# Designing a minibinder for a bacterial anti-sigma factor antagonist

Target, a bacterial anti-sigma factor antagonist: MEITNDKVGSGVHLVKLSGALNARSAELAKQTFRDLASKGAKQLIVDLGGVPFIDSSGLAALVSGLKTFGGDAQNLRLAAPQSQAKLLFELTMFDRVFQIFDTVDEAKSSG

Starting binder: SNYTFDELFAMLDAALAPVIAYVARKNRISAAGEEDDPEEERRHRAIFLPALKRARELIEELIEYLRNQ

Modelled complex:
């Protein structure tokens, strides 16, 4: 799992995940969310376009990030989920927890 | 419900494992261009549906937990 982040607006950061979001990478993702929050980030856009697979640890990492950002779906948005993640999100009603966008550009422009 | 975040997460992790396995199975079949065997689908669905119901209940509990923080 590689994780990059870039500031894309005032207090807004784009976090790009690349590789499987699983038990090991989940901890790296959670640490990244916490570090950004501690440095003053107010909103994250999590780009899932490089994530072919998410397991239960990965879902938990996303929820933990949401909690880090106050539990408000506007503050942690998900973008570009691949087919496995889309189906998993639909089945579990995860779209009631998060704002989920087909593209990063849509996630940036919705707010 | 009266669960802590750690308790909710542990139960959710357990419930999600069969859901994720079912999704992975469906994706493999679709990627291969195959039709699902009705008997195998029934067997896997019998494991999946209770797990999905449990996962959805726990997601609702998690939403309430987050709103009350």
């Amino acid at each position: 799992m590689e994780i990059t982040n870039d500031k894309v607006g005032s207090g807004v950061h784009l976090v790009k995940l690349s590789g499987a979001l699983n038990a090991r990478s989940a901890e790296l993702a959670k640490q990244t969310f916490r570090d950004l929050a501690s440095k003053g980030a107010k909103q994250l856009i999590v780009d899932l376009g490089g994530v072919p697979f998410i397991d239960s640890s990965g879902l938990a990492a996303l929820v933990s990030g949401l909690k880090t950002f106050g539990g408000d779906a506007q503050n942690l948005r998900l973008a570009a989920p691949q087919s496995q993640a889309k189906l998993l999100f639909e089945l579990t009603m995860f779209d009631r927890v998060f704002q989920i966008f087909d593209t990063v550009d849509e996630a940036k422009s919705s707010g | 419900s009266n669960y802590t975040f750690d308790e909710l997460f542990a139960m959710l992790d357990a419930a999600l494992a069969p859901v994720i396995a079912y999704v992975a199975r469906k994706n493999r079949i679709s990627a291969a261009g195959e039709e699902d065997d009705p008997e195998e689908e029934r067997r896997h669905r019998a494991i999946f549906l209770p797990a999905l119901k449990r996962a959805r209940e726990l997601i609702e509990e998690l939403i309430e937990y987050l709103r009350n923080q």

All structures and binding changes here are predicted by computation, not measured.

## Nonpolar contacts and their polar neighbours

Round 1. Binder Val23 rests against target Leu87, and binder Leu62 against target Val63. Can I put leucine in place of Val23 and isoleucine in place of Leu62 without losing binding?

Prediction: Yes, binding should hold steady. Leu23 also reaches target Leu88 and Leu91, while Ile62 only grazes Val63, so gain and loss may cancel. The starting sequence remains the working design, on which new mutations are made.

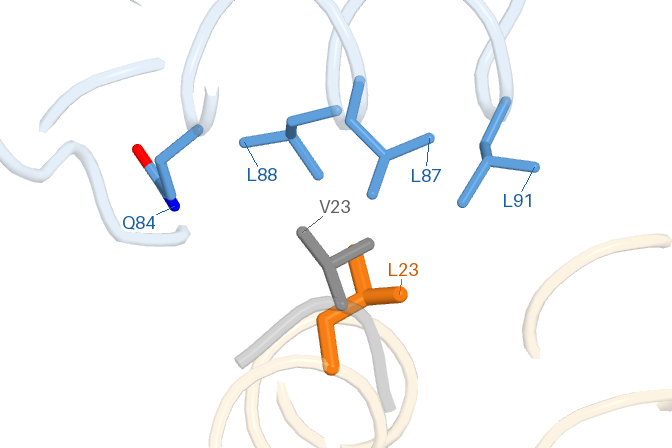
Leucine in place of Val23, with the old side chain gray, the new one orange and target residues, including Leu87, Leu88 and Leu91, blue. These views use one predicted model apiece and draw its polar contacts as dashes; the description keeps to bonds found in a majority of the models.

Round 2. Binder Arg56 hydrogen-bonds to the backbone of target Leu91 and lies against Thr92 and Met93. Which binds more tightly, the working design or a variant with alanine in place of Arg56?

Prediction: The working design. The variant cannot be placed reliably on the target, but alanine's methyl group cannot supply that hydrogen bond and probably gives up packing too.

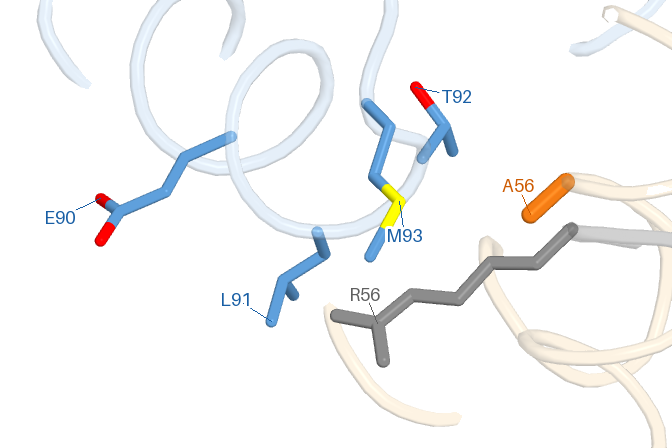
Alanine in place of Arg56, beside target Leu91, Thr92 and Met93.

Round 3. Binder Asp13 touches and hydrogen-bonds to target Ser56. Does lysine in place of Asp13 leave binding better or worse?

Prediction: Neither; it looks about equal. Lys13 lies along target Ser56 and Ser57 without the hydrogen bond. Binder Ile59 and Leu62 pick up target Val97, while binder Leu16 leaves Ser56. These exchanges may balance, and Asp13 stays.

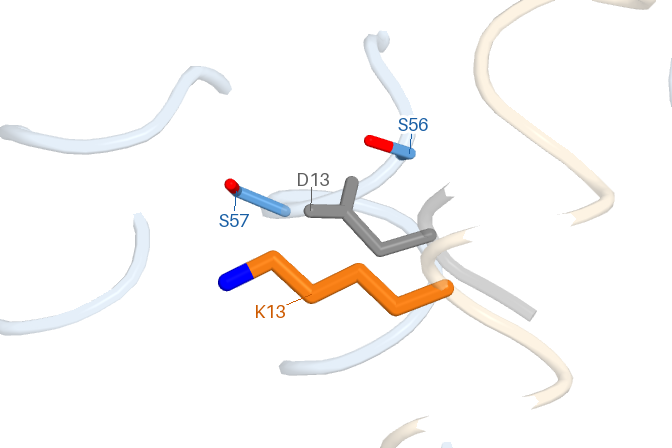
Lysine in place of Asp13, beside target Ser56 and Ser57.

Round 4. Binder Phe5 sits on target Val63, and binder Arg56 spans target Leu91 to Met93. How does tyrosine in place of Phe5, with alanine in place of Arg56, rate?

Prediction: Very harmful, most likely, and the bound structure is uncertain. Alanine alone costs less, so tyrosine's hydroxyl may add a penalty near nonpolar Val63.

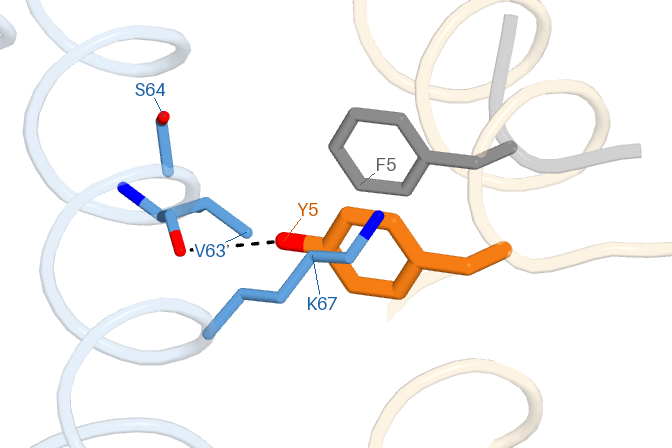
Tyrosine in place of Phe5, near target Val63, Ser64 and Lys67.

Round 5. Binder Val19 grazes target Leu88, and binder Ile59 presses against target Phe94. With glutamate in place of Val19 and valine in place of Ile59, is binding increased, decreased or unchanged?

Prediction: Decreased. No dependable structure emerges. A charge near Leu88 or a shorter reach toward Phe94 could be responsible, but the effects cannot be separated.

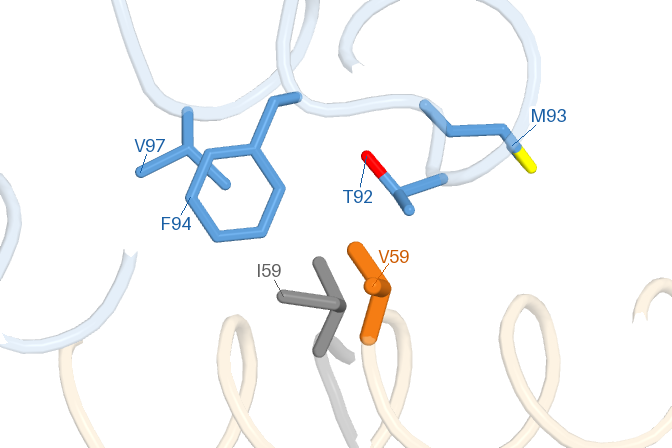
Valine in place of Ile59, near target Phe94 and Val97.

Round 6. Binder Leu66 lightly brushes the target's Val63, Leu66 and Lys67. Can I use histidine in place of Leu66 without losing binding?

Prediction: No, binding likely drops. Histidine's contacts are uncertain, but its polar ring may suit this largely nonpolar patch less well than leucine does.

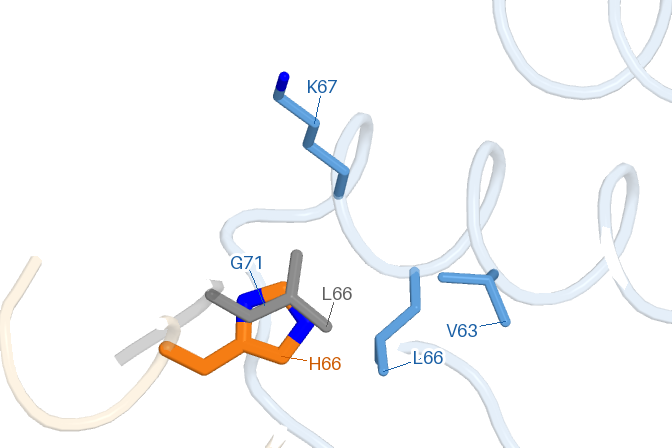
Histidine in place of binder Leu66, near target Val63, Leu66, Lys67 and Gly71.

Round 7. Binder Leu52 leans on target Leu91. Which binds more tightly, the working design or a variant with glutamate in place of Leu52?

Prediction: The working design. How the variant sits is unclear, though shedding water from a carboxylate to press it against leucine is probably costly.

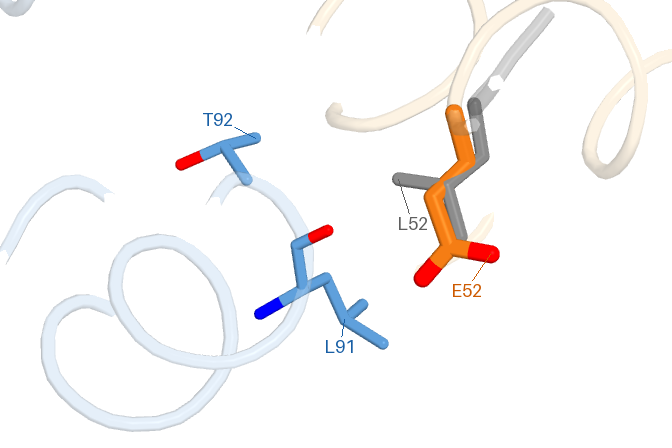
Glutamate in place of Leu52, beside target Leu91 and Thr92.

## The target's Phe53 loop and the region from Gln84 to Val97

Round 8. Binder Asp13 hydrogen-bonds to target Ser56, and binder Ile20 nestles among target Phe53, Asp55, Ser56 and Leu88. Is binding better or worse with lysine in place of Asp13 and valine in place of Ile20?

Prediction: Far better, and both mutations enter the working design. Lys13 touches target Ser56, Ser57 and Ala60, while Val20 keeps its predecessor's neighbours except Ser56. Binder Phe9, Val23 and Ile59 gain target Ser64, Leu88 and Val97 respectively, and binder Arg56 loses target Thr92.

Lysine alone is neutral in round 3, which points to valine, by itself or in concert with lysine. Being one carbon smaller than isoleucine, it may let the binder's first helix settle more snugly.

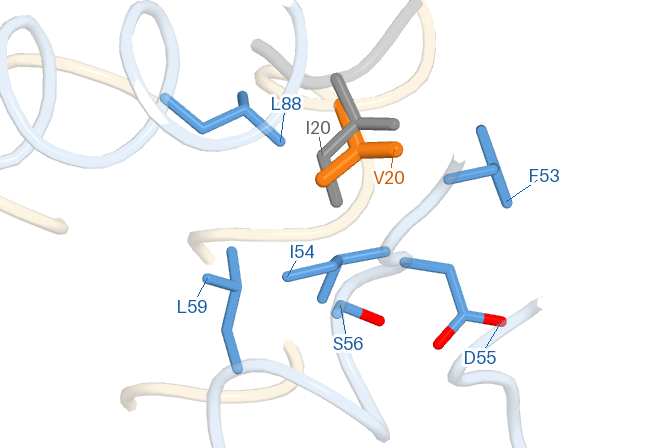
Valine in place of Ile20, among target Phe53, Asp55, Ser56 and Leu88.

Round 9. Binder Ile63 lies against target Arg96 and Val97. How does alanine in place of Ile63 rate?

Prediction: Beneficial, most likely, and it is carried forward. Ala63 hardly reaches either residue, but binder Arg56 regains target Thr92, and binder Leu66 settles against the target's Leu66. Less bulk here may allow the second helix to fit better on either side.

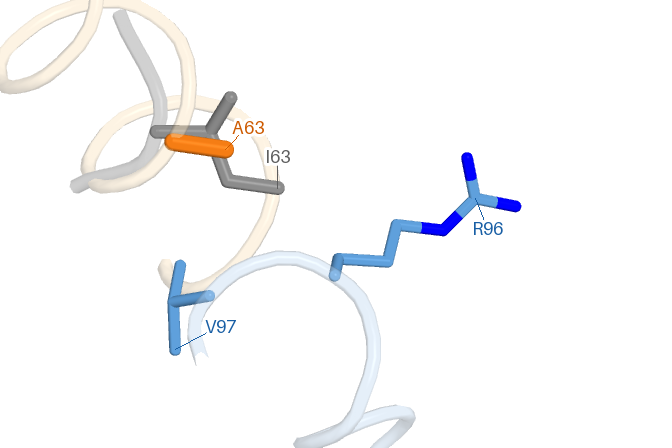
Alanine in place of Ile63, beside target Arg96 and Val97.

Round 10. Binder Asn27 only just reaches target Gln84. With methionine in place of Asn27, is binding increased, decreased or unchanged?

Prediction: Unchanged, so Asn27 stays. Methionine makes fuller contact with Gln84, but covering a flexible polar side chain probably earns little.

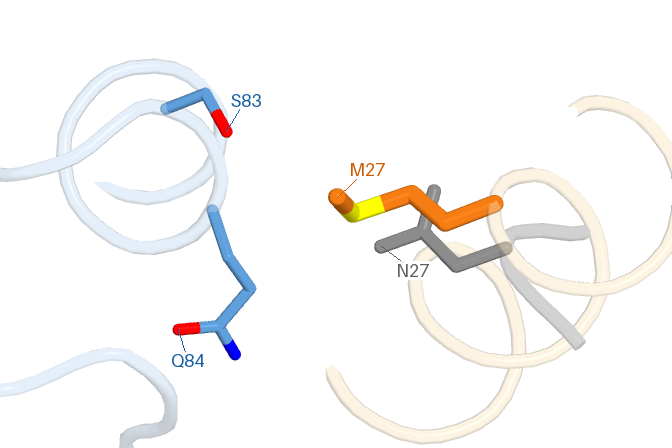
Methionine in place of Asn27, near target Ser83 and Gln84.

Round 11. Binder Val20 now touches target Asp55 and Leu88, while binder Arg56 holds the target's Leu91 backbone, Thr92 and Met93. Can I put tryptophan in place of Val20 and tyrosine in place of Arg56 without losing binding?

Prediction: No, binding likely drops sharply. The complex is too uncertain to read. Tryptophan may overcrowd a site that seems to prefer valine even to isoleucine, and tyrosine may miss the backbone hydrogen bond; neither is tested alone.

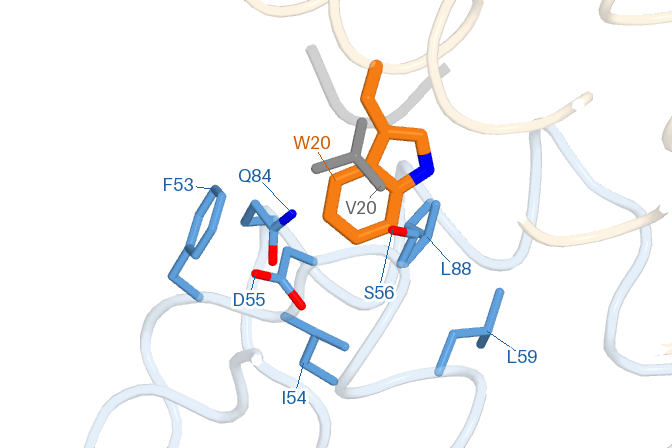
Tryptophan in place of Val20, among target Phe53, Asp55, Leu59 and Leu88.

Round 12. Binder Glu60 forms a salt bridge with target Arg96. Which binds more tightly, the working design or a variant with glutamine in place of Glu60?

Prediction: Neither; they look equivalent. Glutamine hydrogen-bonds to Arg96, suggesting that a neutral polar partner is enough. Glu60 stays.

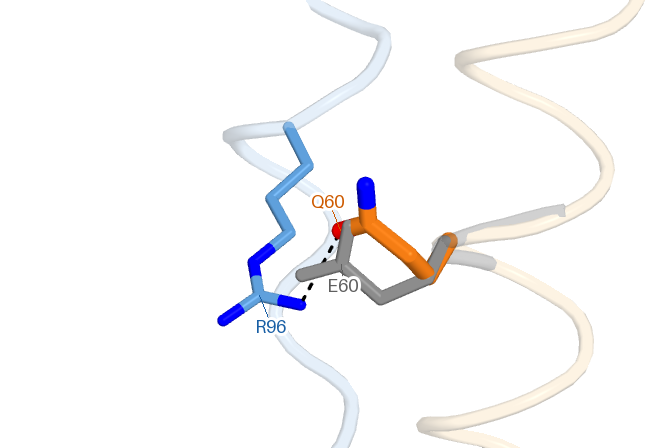
Glutamine in place of Glu60, facing target Arg96.

Round 13. Starting from that same salt bridge, is binding better or worse with aspartate in place of Glu60?

Prediction: About equal, so Glu60 again stays. The shorter acid still pairs with target Arg96, and binder Val20 picks up target Phe53. Arginine's flexibility may accommodate either length.

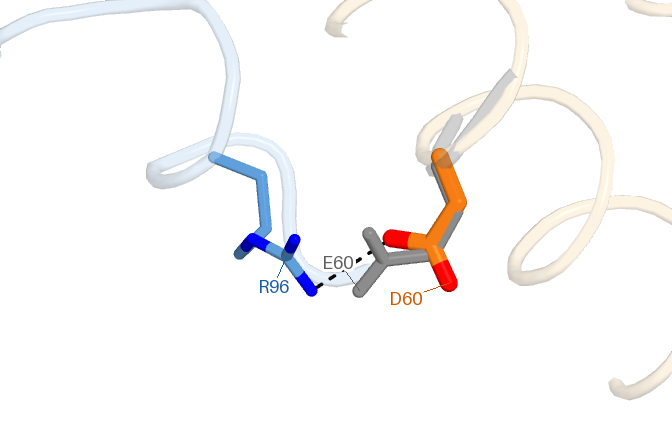
Aspartate in place of Glu60, facing target Arg96.

## The target's Ser56 helix and nearby leucines

Round 14. Binder Leu62 touches target Val63 and Val97. How does isoleucine in place of Leu62 rate on its own?

Prediction: Neutral, most likely, and it is not kept. Ile62 retains only Val63, while binder Phe5 gains target Ser64 and binder Leu66 gains target Lys67. As in round 1, either nonpolar shape seems acceptable.

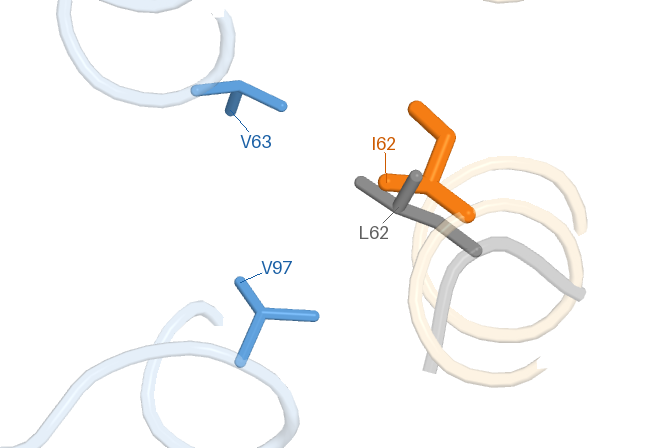
Isoleucine in place of Leu62, near target Val63 and Val97.

Round 15. Binder Ala17 skims target Ser56. With glycine in place of Ala17, is binding increased, decreased or unchanged?

Prediction: Unchanged. Glycine makes the same faint contact, so the methyl group probably adds little at the interface. Ala17 stays.

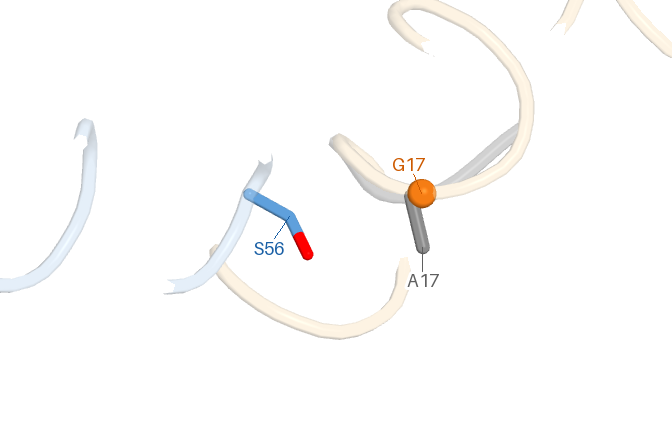
Glycine in place of Ala17, near target Ser56.

Round 16. Binder Phe9 covers target Ala60 and Ser64. Can I use valine in place of Phe9 without losing binding?

Prediction: Yes, binding should improve, and Val9 joins the working design. It touches only Ala60; binder Val20 regains target Phe53, and binder Leu62 loses target Val63. A compact side chain may sit more easily against this helix, though the contacts alone do not explain the gain.

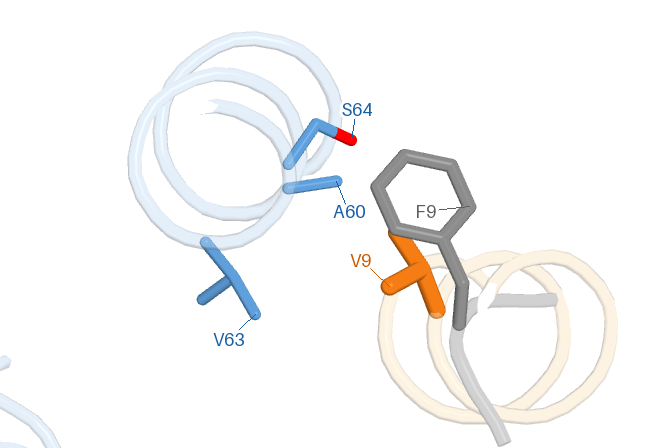
Valine in place of Phe9, beside target Ala60, Val63 and Ser64.

Round 17. Binder Lys13 runs along target Ser56, Ser57 and Ala60. Which binds more tightly, the working design or a variant with glutamate in place of Lys13?

Prediction: Neither; they look alike. Glutamate keeps those contacts and adds a hydrogen bond to Ser57. These uncharged neighbours seem indifferent to the sign of the charge, consistent with round 3. Lys13 stays.

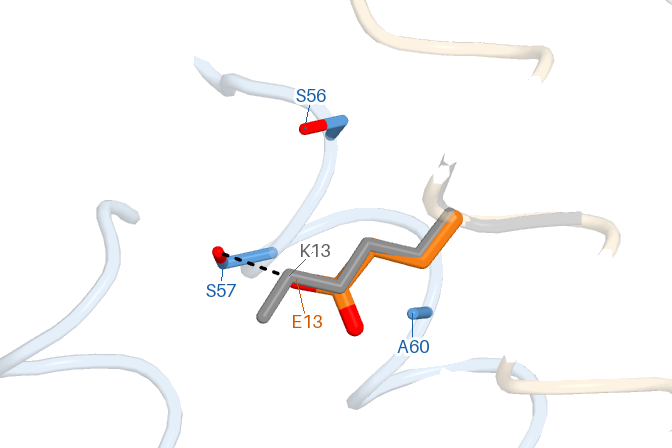
Glutamate in place of Lys13, beside target Ser56, Ser57 and Ala60.

Round 18. Binder Val23 meets target Leu87 and Leu88. Does tyrosine in place of Val23 leave binding better or worse?

Prediction: Neither; it looks about equal. Tyrosine keeps Leu87 and trades Leu88 for target Leu91, plausibly an even exchange of nonpolar surface. Val23 stays.

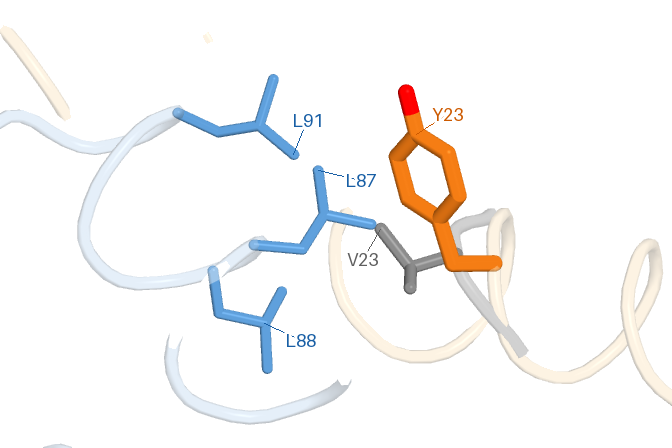
Tyrosine in place of Val23, near target Leu87, Leu88 and Leu91.

Round 19. Binder Leu16 contacts target Ser56, Leu59 and Thr92, and binder Arg56 still engages target Leu91 to Met93. How does glutamine in place of Leu16, with methionine in place of Arg56, rate?

Prediction: Very harmful, most likely. Gln16 keeps only Leu59, and Met56 keeps only Met93, losing the backbone hydrogen bond. Binder Leu62 regains target Val63, but binder Ile59 loses target Arg96. Both a polar amide against leucine and the missing hydrogen bond could contribute, in unknown shares.

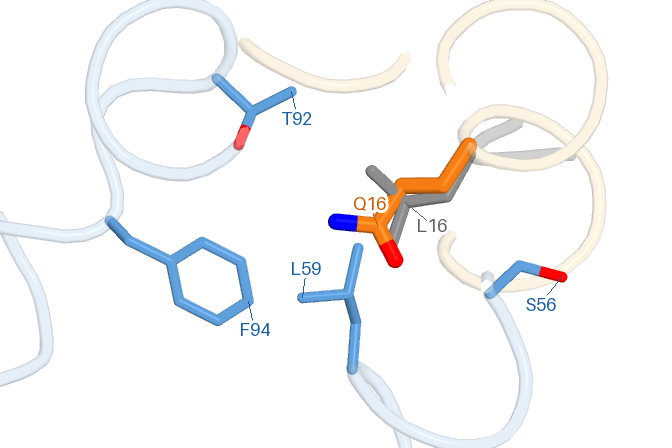
Glutamine in place of Leu16, among target Ser56, Leu59, Thr92 and Phe94.

## The whole interface

The best design overall carries valine in place of Phe9, lysine in place of Asp13, valine in place of Ile20 and alanine in place of Ile63. Its interface is modelled with confidence, and it is predicted to bind far better than the starting binder.

Its sequence: SNYTFDELVAMLKAALAPVVAYVARKNRISAAGEEDDPEEERRHRAIFLPALKRARELIEELAEYLRNQ

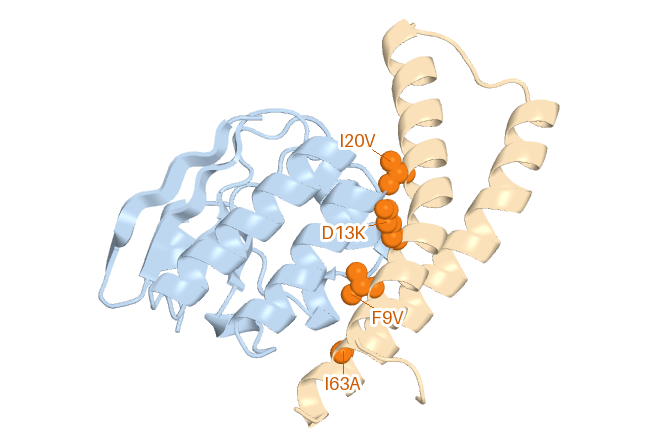
The whole complex, with the target pale blue, the binder pale orange and side chains that differ from the start as orange spheres.

The predictions favor a mostly nonpolar binder face, with Leu16 on target Leu59, Leu52 on target Leu91 and Ile59 on target Phe94, and with binder Phe5 and Leu66 covering the target from Val63 to Gly71. They also favor arginine at binder position 56, bonded to the target's Leu91 backbone; every variant lacking it fares worse. Smaller side chains are preferred elsewhere on the binder: valine at 9, alanine at 63 and, at least alongside Lys13, valine at 20.

In the models, binder position 13 accepts either charge, 60 accepts an acid or glutamine opposite target Arg96, and 23 and 62 tolerate the other hydrophobic shapes tried. Binder Asp6 forms a salt bridge with target Lys67, and binder Arg67 lies near the like-charged Arg96, but neither position is tested.

The predictions argue against glutamate at binder position 52 and histidine at 66. Tyrosine at 5, glutamine at 16, glutamate at 19, tryptophan at 20 and valine at 59 also call for caution, though each appears only alongside another mutation.